Substitutions in a minibinder against an Acidianus DUF309 domain-containing protein

The binder covered a largely helical surface of the target, a DUF309 domain-containing protein from Acidianus, where aromatic and aliphatic side chains lay among several basic ones. Every structure and every effect on binding described here came from computation, not experiment.

Target sequence: MERKIYFYDKEKYFPLIKQFLRERGINVIDVRLCKYMEVDAEGNVEDILGKANFIVDTKNLEEGNFFYLFSEGRFWEAHESLEKIWRTKDGKEKDFQQSLILIATAMLKYCKGEKDIAFKLIMNAREILGKTTNNELLEFLKNIIVQK

Starting binder, 74 residues: MEELEEELLELLREAFRLAREGGDPDRFIEIVLEAFAKYYRFRSSSSSSSSSSSSSTATSYLLVIVDLLEEYFR

Computed backbone of the complex, before any changes:
Amino acid sequence: MERKIYFYDKEKYFPLIKQFLRERGINVIDVRLCKYMEVDAEGNVEDILGKANFIVDTKNLEEGNFFYLFSEGRFWEAHESLEKIWRTKDGKEKDFQQSLILIATAMLKYCKGEKDIAFKLIMNAREILGKTTNNELLEFLKNIIVQK
Amino acid sequence: MEELEEELLELLREAFRLAREGGDPDRFIEIVLEAFAKYYRFRSSSSSSSSSSSSSTATSYLLVIVDLLEEYFR
């Protein structure tokens, strides 16, 4: 049985859903509750949970489609889309893509309720990006956006 | 381009208000996703110019989004 990600409405989630699926023969790798309820698993999840909104075969993940995937709340796929490409880059482009990977990972940790880990990942991303950014412009934008 | 930038700024203002007020997590995530989408459109338009000023401005907006996430995750 091939590994697939089954996408359901977020409201279909219930506590202990991983155990529920495993008791019914599904090899559950993860259940991610972000924009969708994502069931990352091997086995026929639809026989148990009903028809998914859509299904993604993890063998056919798209490379370089980070911003689309991220904007759809599909953070694991966004993260995976850059992992291969990031290694082939150097300099500022590698740093930029590393920061995007960290941001996507932070969102994954947040979705799991691991806010303290997500916070640390965001601080790392900010550190990488901040080295290449004009602080005067950043402070100006923050003054416009964030009321003091 | 100017219109897109103003839309991004207003969206980010709302997002920071939600982060500080502790609003609905689903609403906060929705705004973050929209902000990232608008940032991407802004960055794509700016990257065609190759200007260091335009590139620095685009990176500055990404850093604002990162600061928003840091504020919310704190």

The binder's first helix lay against target I144 to V146. Its second covered target F66, F67, F70 and F75, and its third ran from target L137 past R126 to F119 and Y110. Each round altered the best design so far.

Round 1. Grafting A37L+L69K onto the starting design sharply loosened its predicted grip, and the pair was dropped. Binder A37 had grazed target S71, and L69 had rested on target I122. The variant could not be placed reliably. A charge beside a hydrophobic surface or crowding at position 37 could have been responsible.

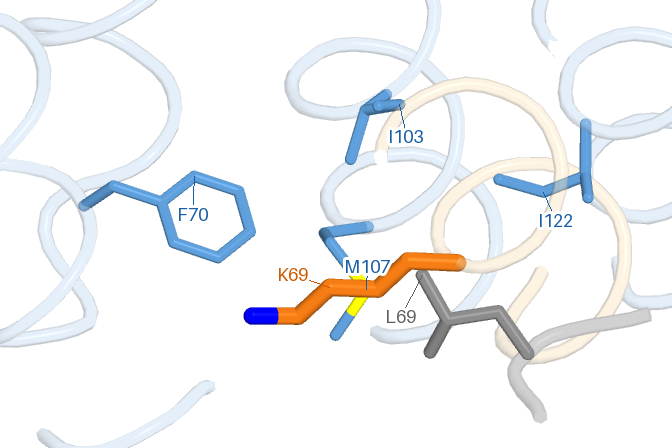
L69K laid onto the earlier pose near target F70, I103, M107 and I122, with the old side chain gray, the new one orange and target residues blue. Only one of the repeated predictions is pictured each time, with dashes for its possible hydrogen bonds; the text follows the consensus of the predictions, so the two can differ.

Round 2. F16I+L69F was predicted to be highly unfavorable for binding and was discarded. Binder F16 had covered target I145 and V146, and L69 had met target I122. No dependable pose emerged. Both replacements were hydrophobic, which suggested that shape mattered at one or both sites.

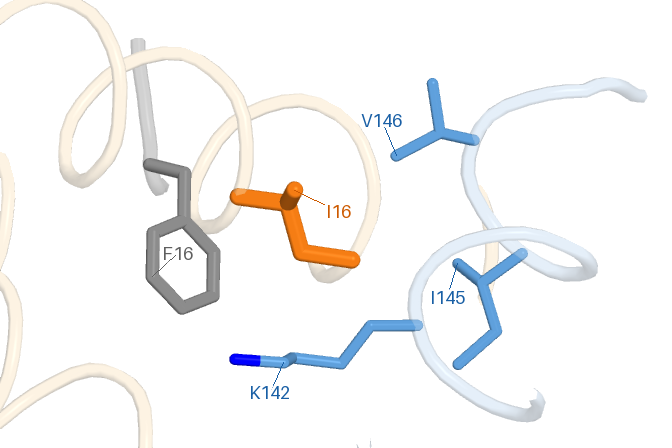
F16I beside target K142, I145 and V146.

Round 3. The I29M variant looked like a better binder in the model and became the best design so far. Isoleucine had reached only target Y110, whereas methionine also met F75 and M107. Its longer, flexible chain probably filled this hydrophobic patch more completely.

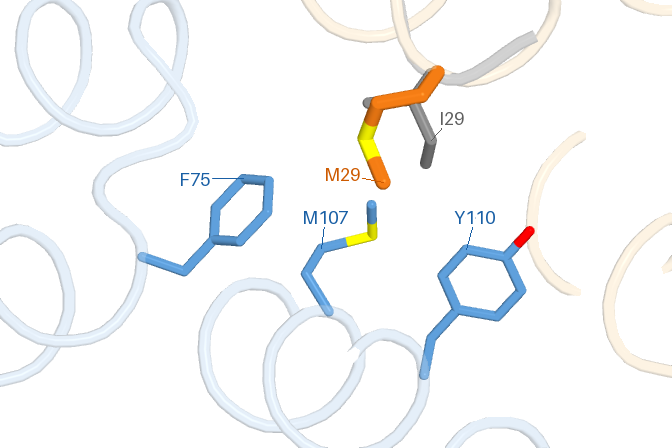
I29M beside target F75, M107 and Y110.

Round 4. Adding S47A+T59L improved the predicted grip, and both were carried forward. Binder position 47 had no persistent target contact in either form. T59 had only brushed target L129 and T133, while leucine settled against F96 and T132. That added nonpolar contact was a plausible cause, though neither substitution was tested alone.

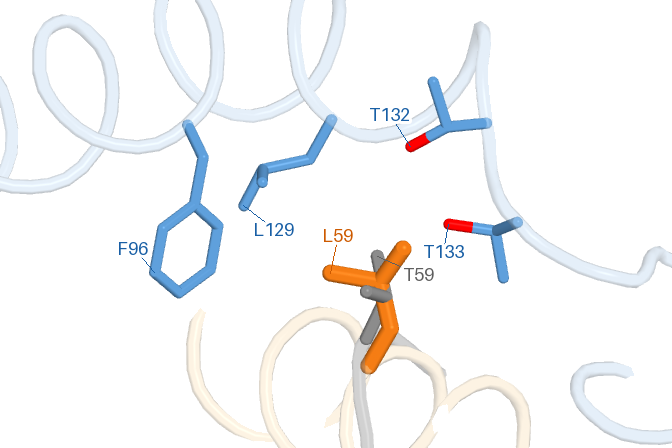
T59L among target F96, L129, T132 and T133.

Round 5. R43T+F73V had a strongly unfavorable computed effect on binding and was rejected. Binder position 43 lost target F96. Valine at 73 kept target Y110, F119 and I122 but lost M107 and A118. Binder M29 also left target F75, and L69 left I122, so the smaller side chains seemed to disturb packing more widely.

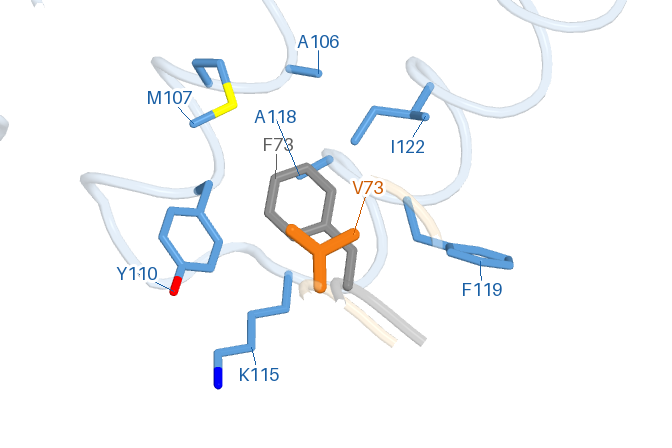
F73V near target M107, Y110, A118, F119 and I122.

Round 6. The Y40N+E70A variant was predicted to bind better and became the best design so far. Asparagine kept tyrosine's contact with target F67. Alanine kept target F119 but gave up M123 and the salt bridge to R126. Elsewhere, binder R20 gained a hydrogen bond to the target K148 backbone. These contacts did not clearly explain the gain.

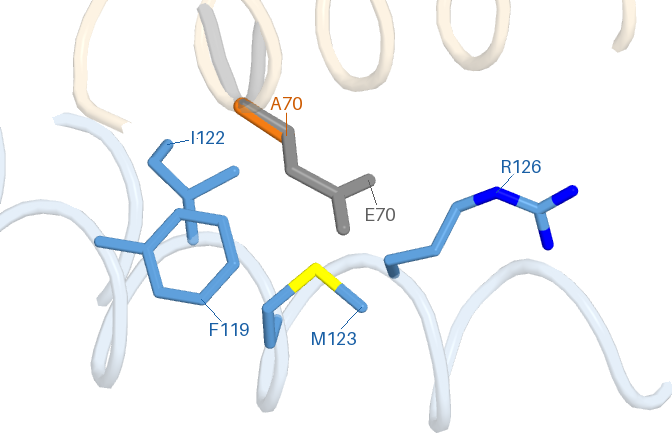
E70A near target F119, I122, M123 and R126.

Round 7. Introducing S55T left the predicted grip essentially unchanged, and it was not kept. Neither residue engaged the target consistently. Binder R20's bond to target K148 disappeared, which suggested that it contributed little.

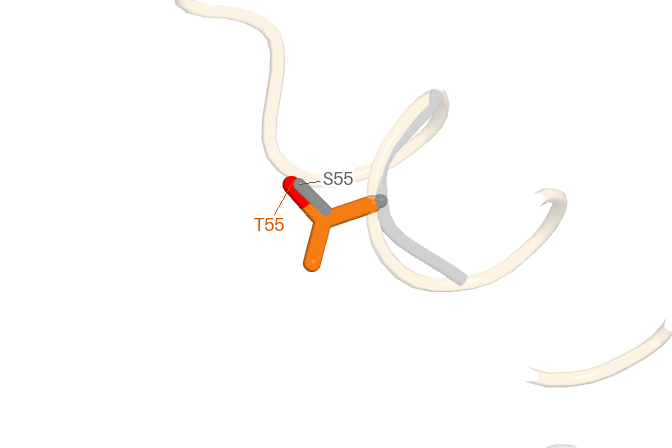
S55T, with no target residue close enough to draw.

Round 8. S46V was about neutral for predicted binding and was set aside. Like serine, valine made no lasting target contact, so its extra nonpolar surface apparently went unused. Binder R20's bond was again absent.

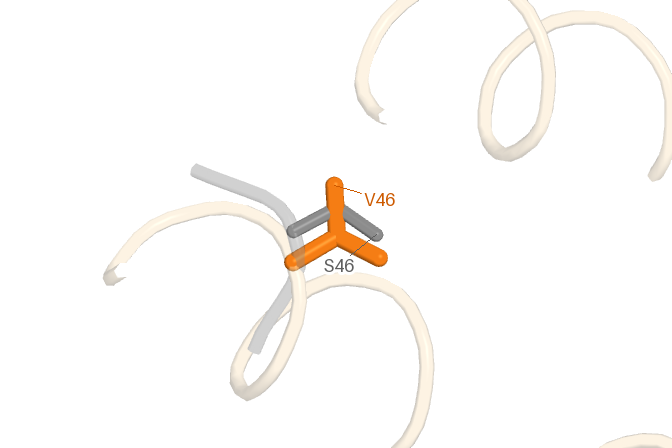
S46V, with no target residue near enough to show.

Round 9. The S55T+R74Q variant looked neither better nor worse in the model and was not adopted. Binder position 55 still had no stable contact. Glutamine lay against target F119 as arginine had, suggesting that this contact needed no positive charge.

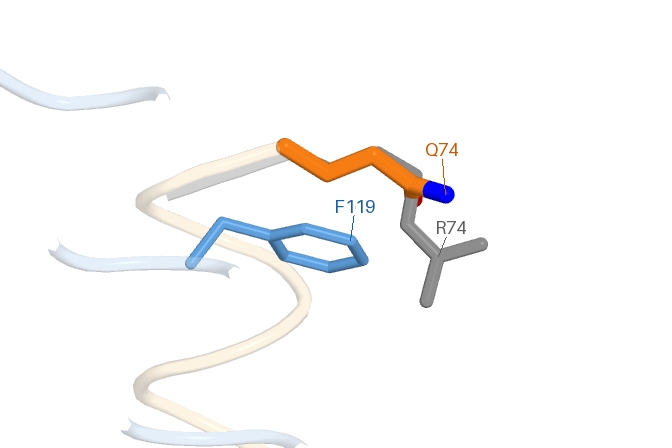
R74Q beside target F119.

Round 10. Grafting F36E onto the best design so far greatly weakened its predicted grip, and it was dropped. Binder F36 had nestled against target F66, F67 and F70, and the variant had no trustworthy pose. Glutamate probably failed because it traded aromatic packing for a charge that these rings could not compensate.

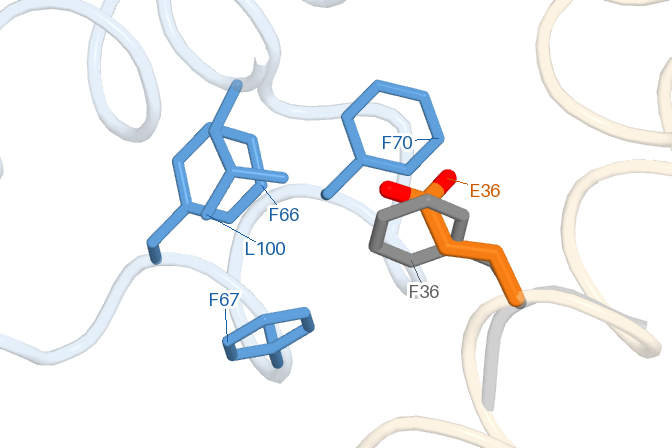
F36E laid onto the earlier pose near target F66, F67, F70 and L100.

Round 11. R43T+S55T was unfavorable for predicted binding and was discarded. Binder R43 had reached target F67 and F96, but threonine held neither, and position 55 remained unengaged. Binder F36 also lost target F66, and A70 lost F119. Since S55T alone had been neutral, the likely cause was losing arginine's long chain, which can lie along aromatic rings.

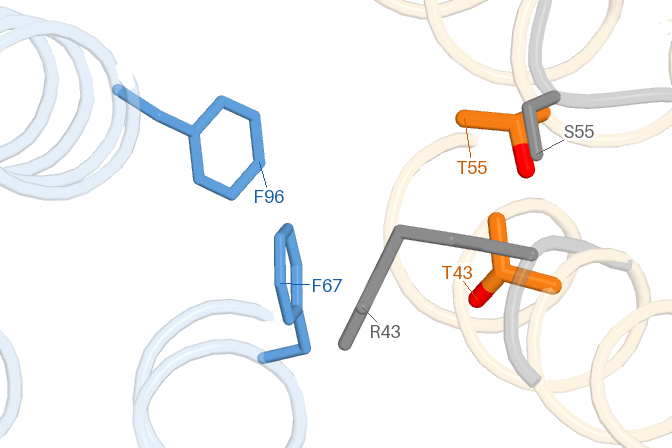
R43T+S55T, with target F67 and F96.

Round 12. The L69N variant looked like a far worse binder in the model and was rejected. Leucine had sat against target M107 and I122, and asparagine yielded no reliable pose. A polar amide presumably suited these nonpolar neighbors poorly. Together with the lysine and phenylalanine variants, this suggested a need for a medium-sized aliphatic side chain.

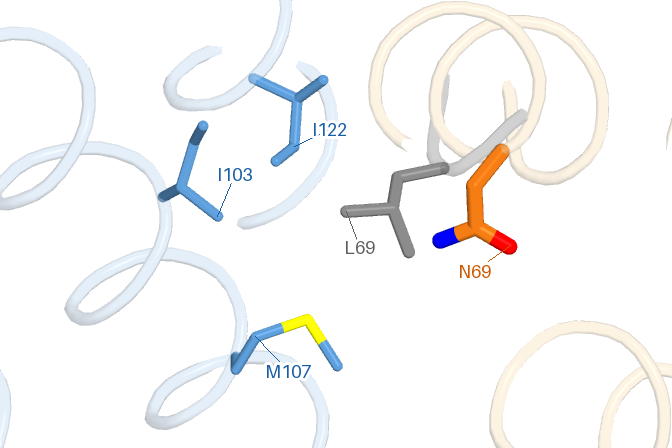
L69N near target I103, M107 and I122.

Round 13. Adding F16Q+F73V loosened the predicted grip, and neither was kept. Glutamine preserved the contacts with target I145 and V146, though with a more polar side chain. Valine again lost target M107, this time picking up K115. Binder L33 also lost target G73, and F36 lost F66. Both F73V variants had fared poorly, but each carried another substitution.

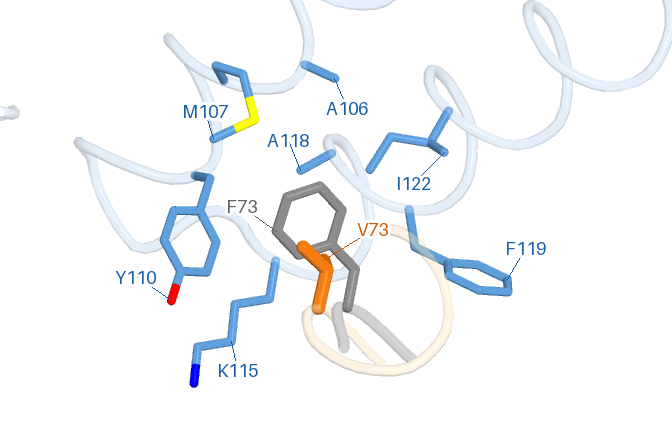
F73V near target M107, Y110, K115, A118, F119 and I122.

Round 14. L33S+F36Y was computed to be very unfavorable for binding and was dropped. Binder L33 had spanned target K35, F70, S71, G73 and F75, whereas serine touched only S71. Tyrosine kept target F67 and F70 but lost F66, and binder Y72 lost its backbone hydrogen bond to target K115. Thinner packing over the aromatic patch was the likely cause, with neither substitution isolated.

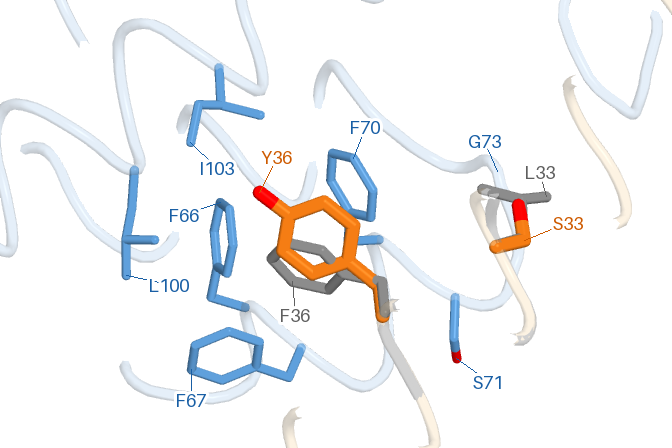
L33S+F36Y near target F66, F67, F70, S71 and G73.

Round 15. The S56N+R74Y variant was predicted to bind about as well as the best design so far, which stayed in place. Binder S56 had skimmed target N134 and L137, and asparagine skimmed only L137. Tyrosine retained target F119, so an aromatic ring at the binder's end offered no evident advantage.

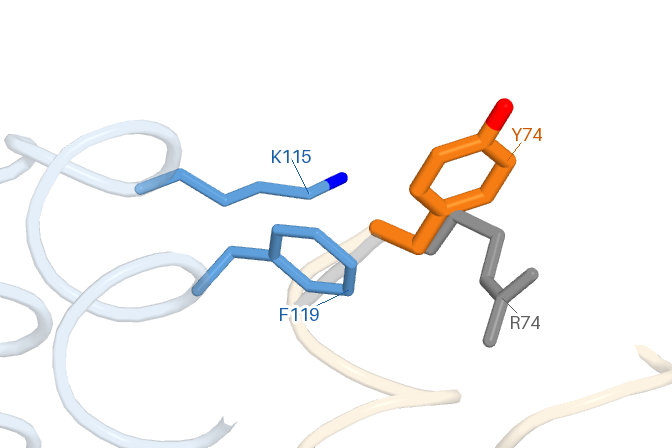
R74Y beside target K115 and F119.

Round 16. Introducing S60G+A70M left the predicted grip about the same, and the pair was not retained. Glycine gave up serine's contact with target L137 and only grazed L138 and L141. Methionine exchanged target F119 for I122, M123 and R126, while binder D67 lost its packing against R126. Gains and losses may have cancelled, or both sites may have been tolerant.

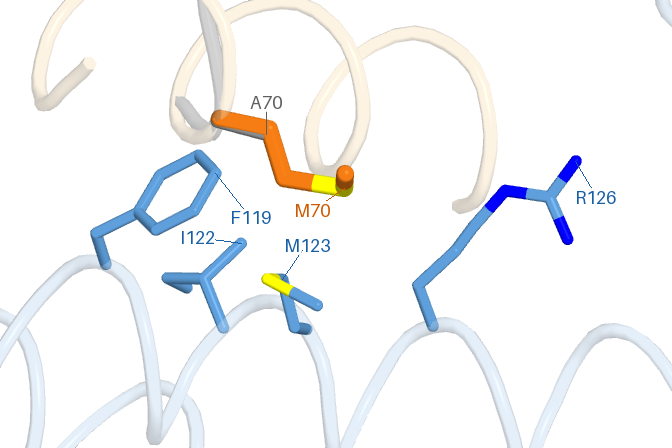
A70M near target F119, I122, M123 and R126.

Round 17. L33S+L63R had an unfavorable predicted effect on binding and was rejected. Serine again kept only target S71. Arginine retained target R126, T133 and L138 but lost L129, and placed a positive charge close to R126. Nearby, binder L62 and V66 gained contacts while L59 and D67 lost some. Repulsion, the loss of L33's packing, or both could have explained the decline.

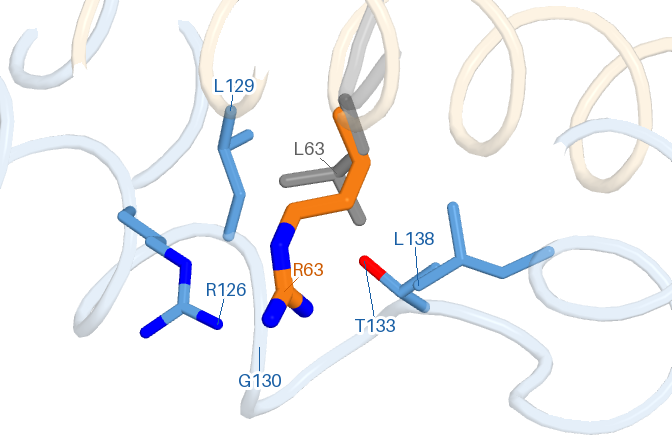
L63R among target R126, L129, G130, T133 and L138.

Round 18. The L9A variant looked about equal to the best design so far in predicted binding and was not kept. Alanine lost target I144 but still met I145, so leucine's bulk appeared dispensable there.

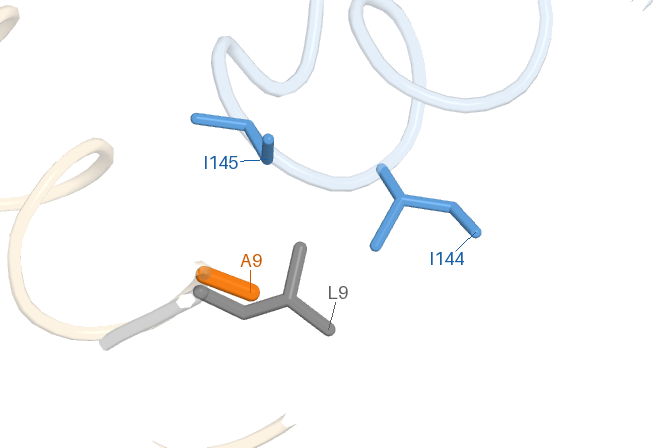
L9A beside target I144 and I145.

The best design overall was the one from round 6, carrying I29M+Y40N+S47A+T59L+E70A. It was predicted to bind far better than the start, with a confidently modelled interface.

Final binder: MEELEEELLELLREAFRLAREGGDPDRFMEIVLEAFAKYNRFRSSSASSSSSSSSSTALSYLLVIVDLLAEYFR

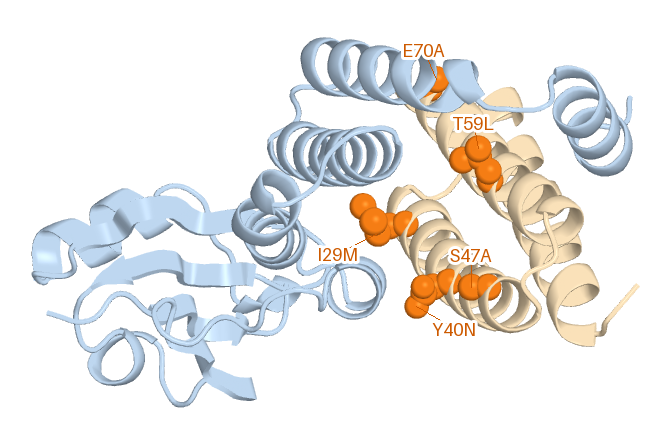
The final complex, with the target pale blue, the binder pale orange and side chains that differ from the start as orange spheres.

The predictions favored well-fitted hydrophobic packing from the binder's second and third helices. The clearest preferences were phenylalanine at binder 36 against target F66, F67 and F70, leucine at 69 against target M107 and I122, and methionine at 29 reaching target F75, M107 and Y110. Arginine at 43, beside target F67 and F96, was also well supported. Paired substitutions gave less certain support to binder L33 over target F70 and F75, L59 near target T132, and F73 between target M107 and F119. Binder F16 and L63 were never varied alone, and D67's salt bridges to target R126 and K142 were not tested directly.

The predictions argued against charged or polar replacements at binder 36 and 69, against shortening 33, 43 or 73, and tentatively against a positive charge beside target R126. Binder positions 9, 46, 55, 56 and 74 tolerated the substitutions tried, and neither a salt bridge from position 70 nor R20's hydrogen bond appeared necessary.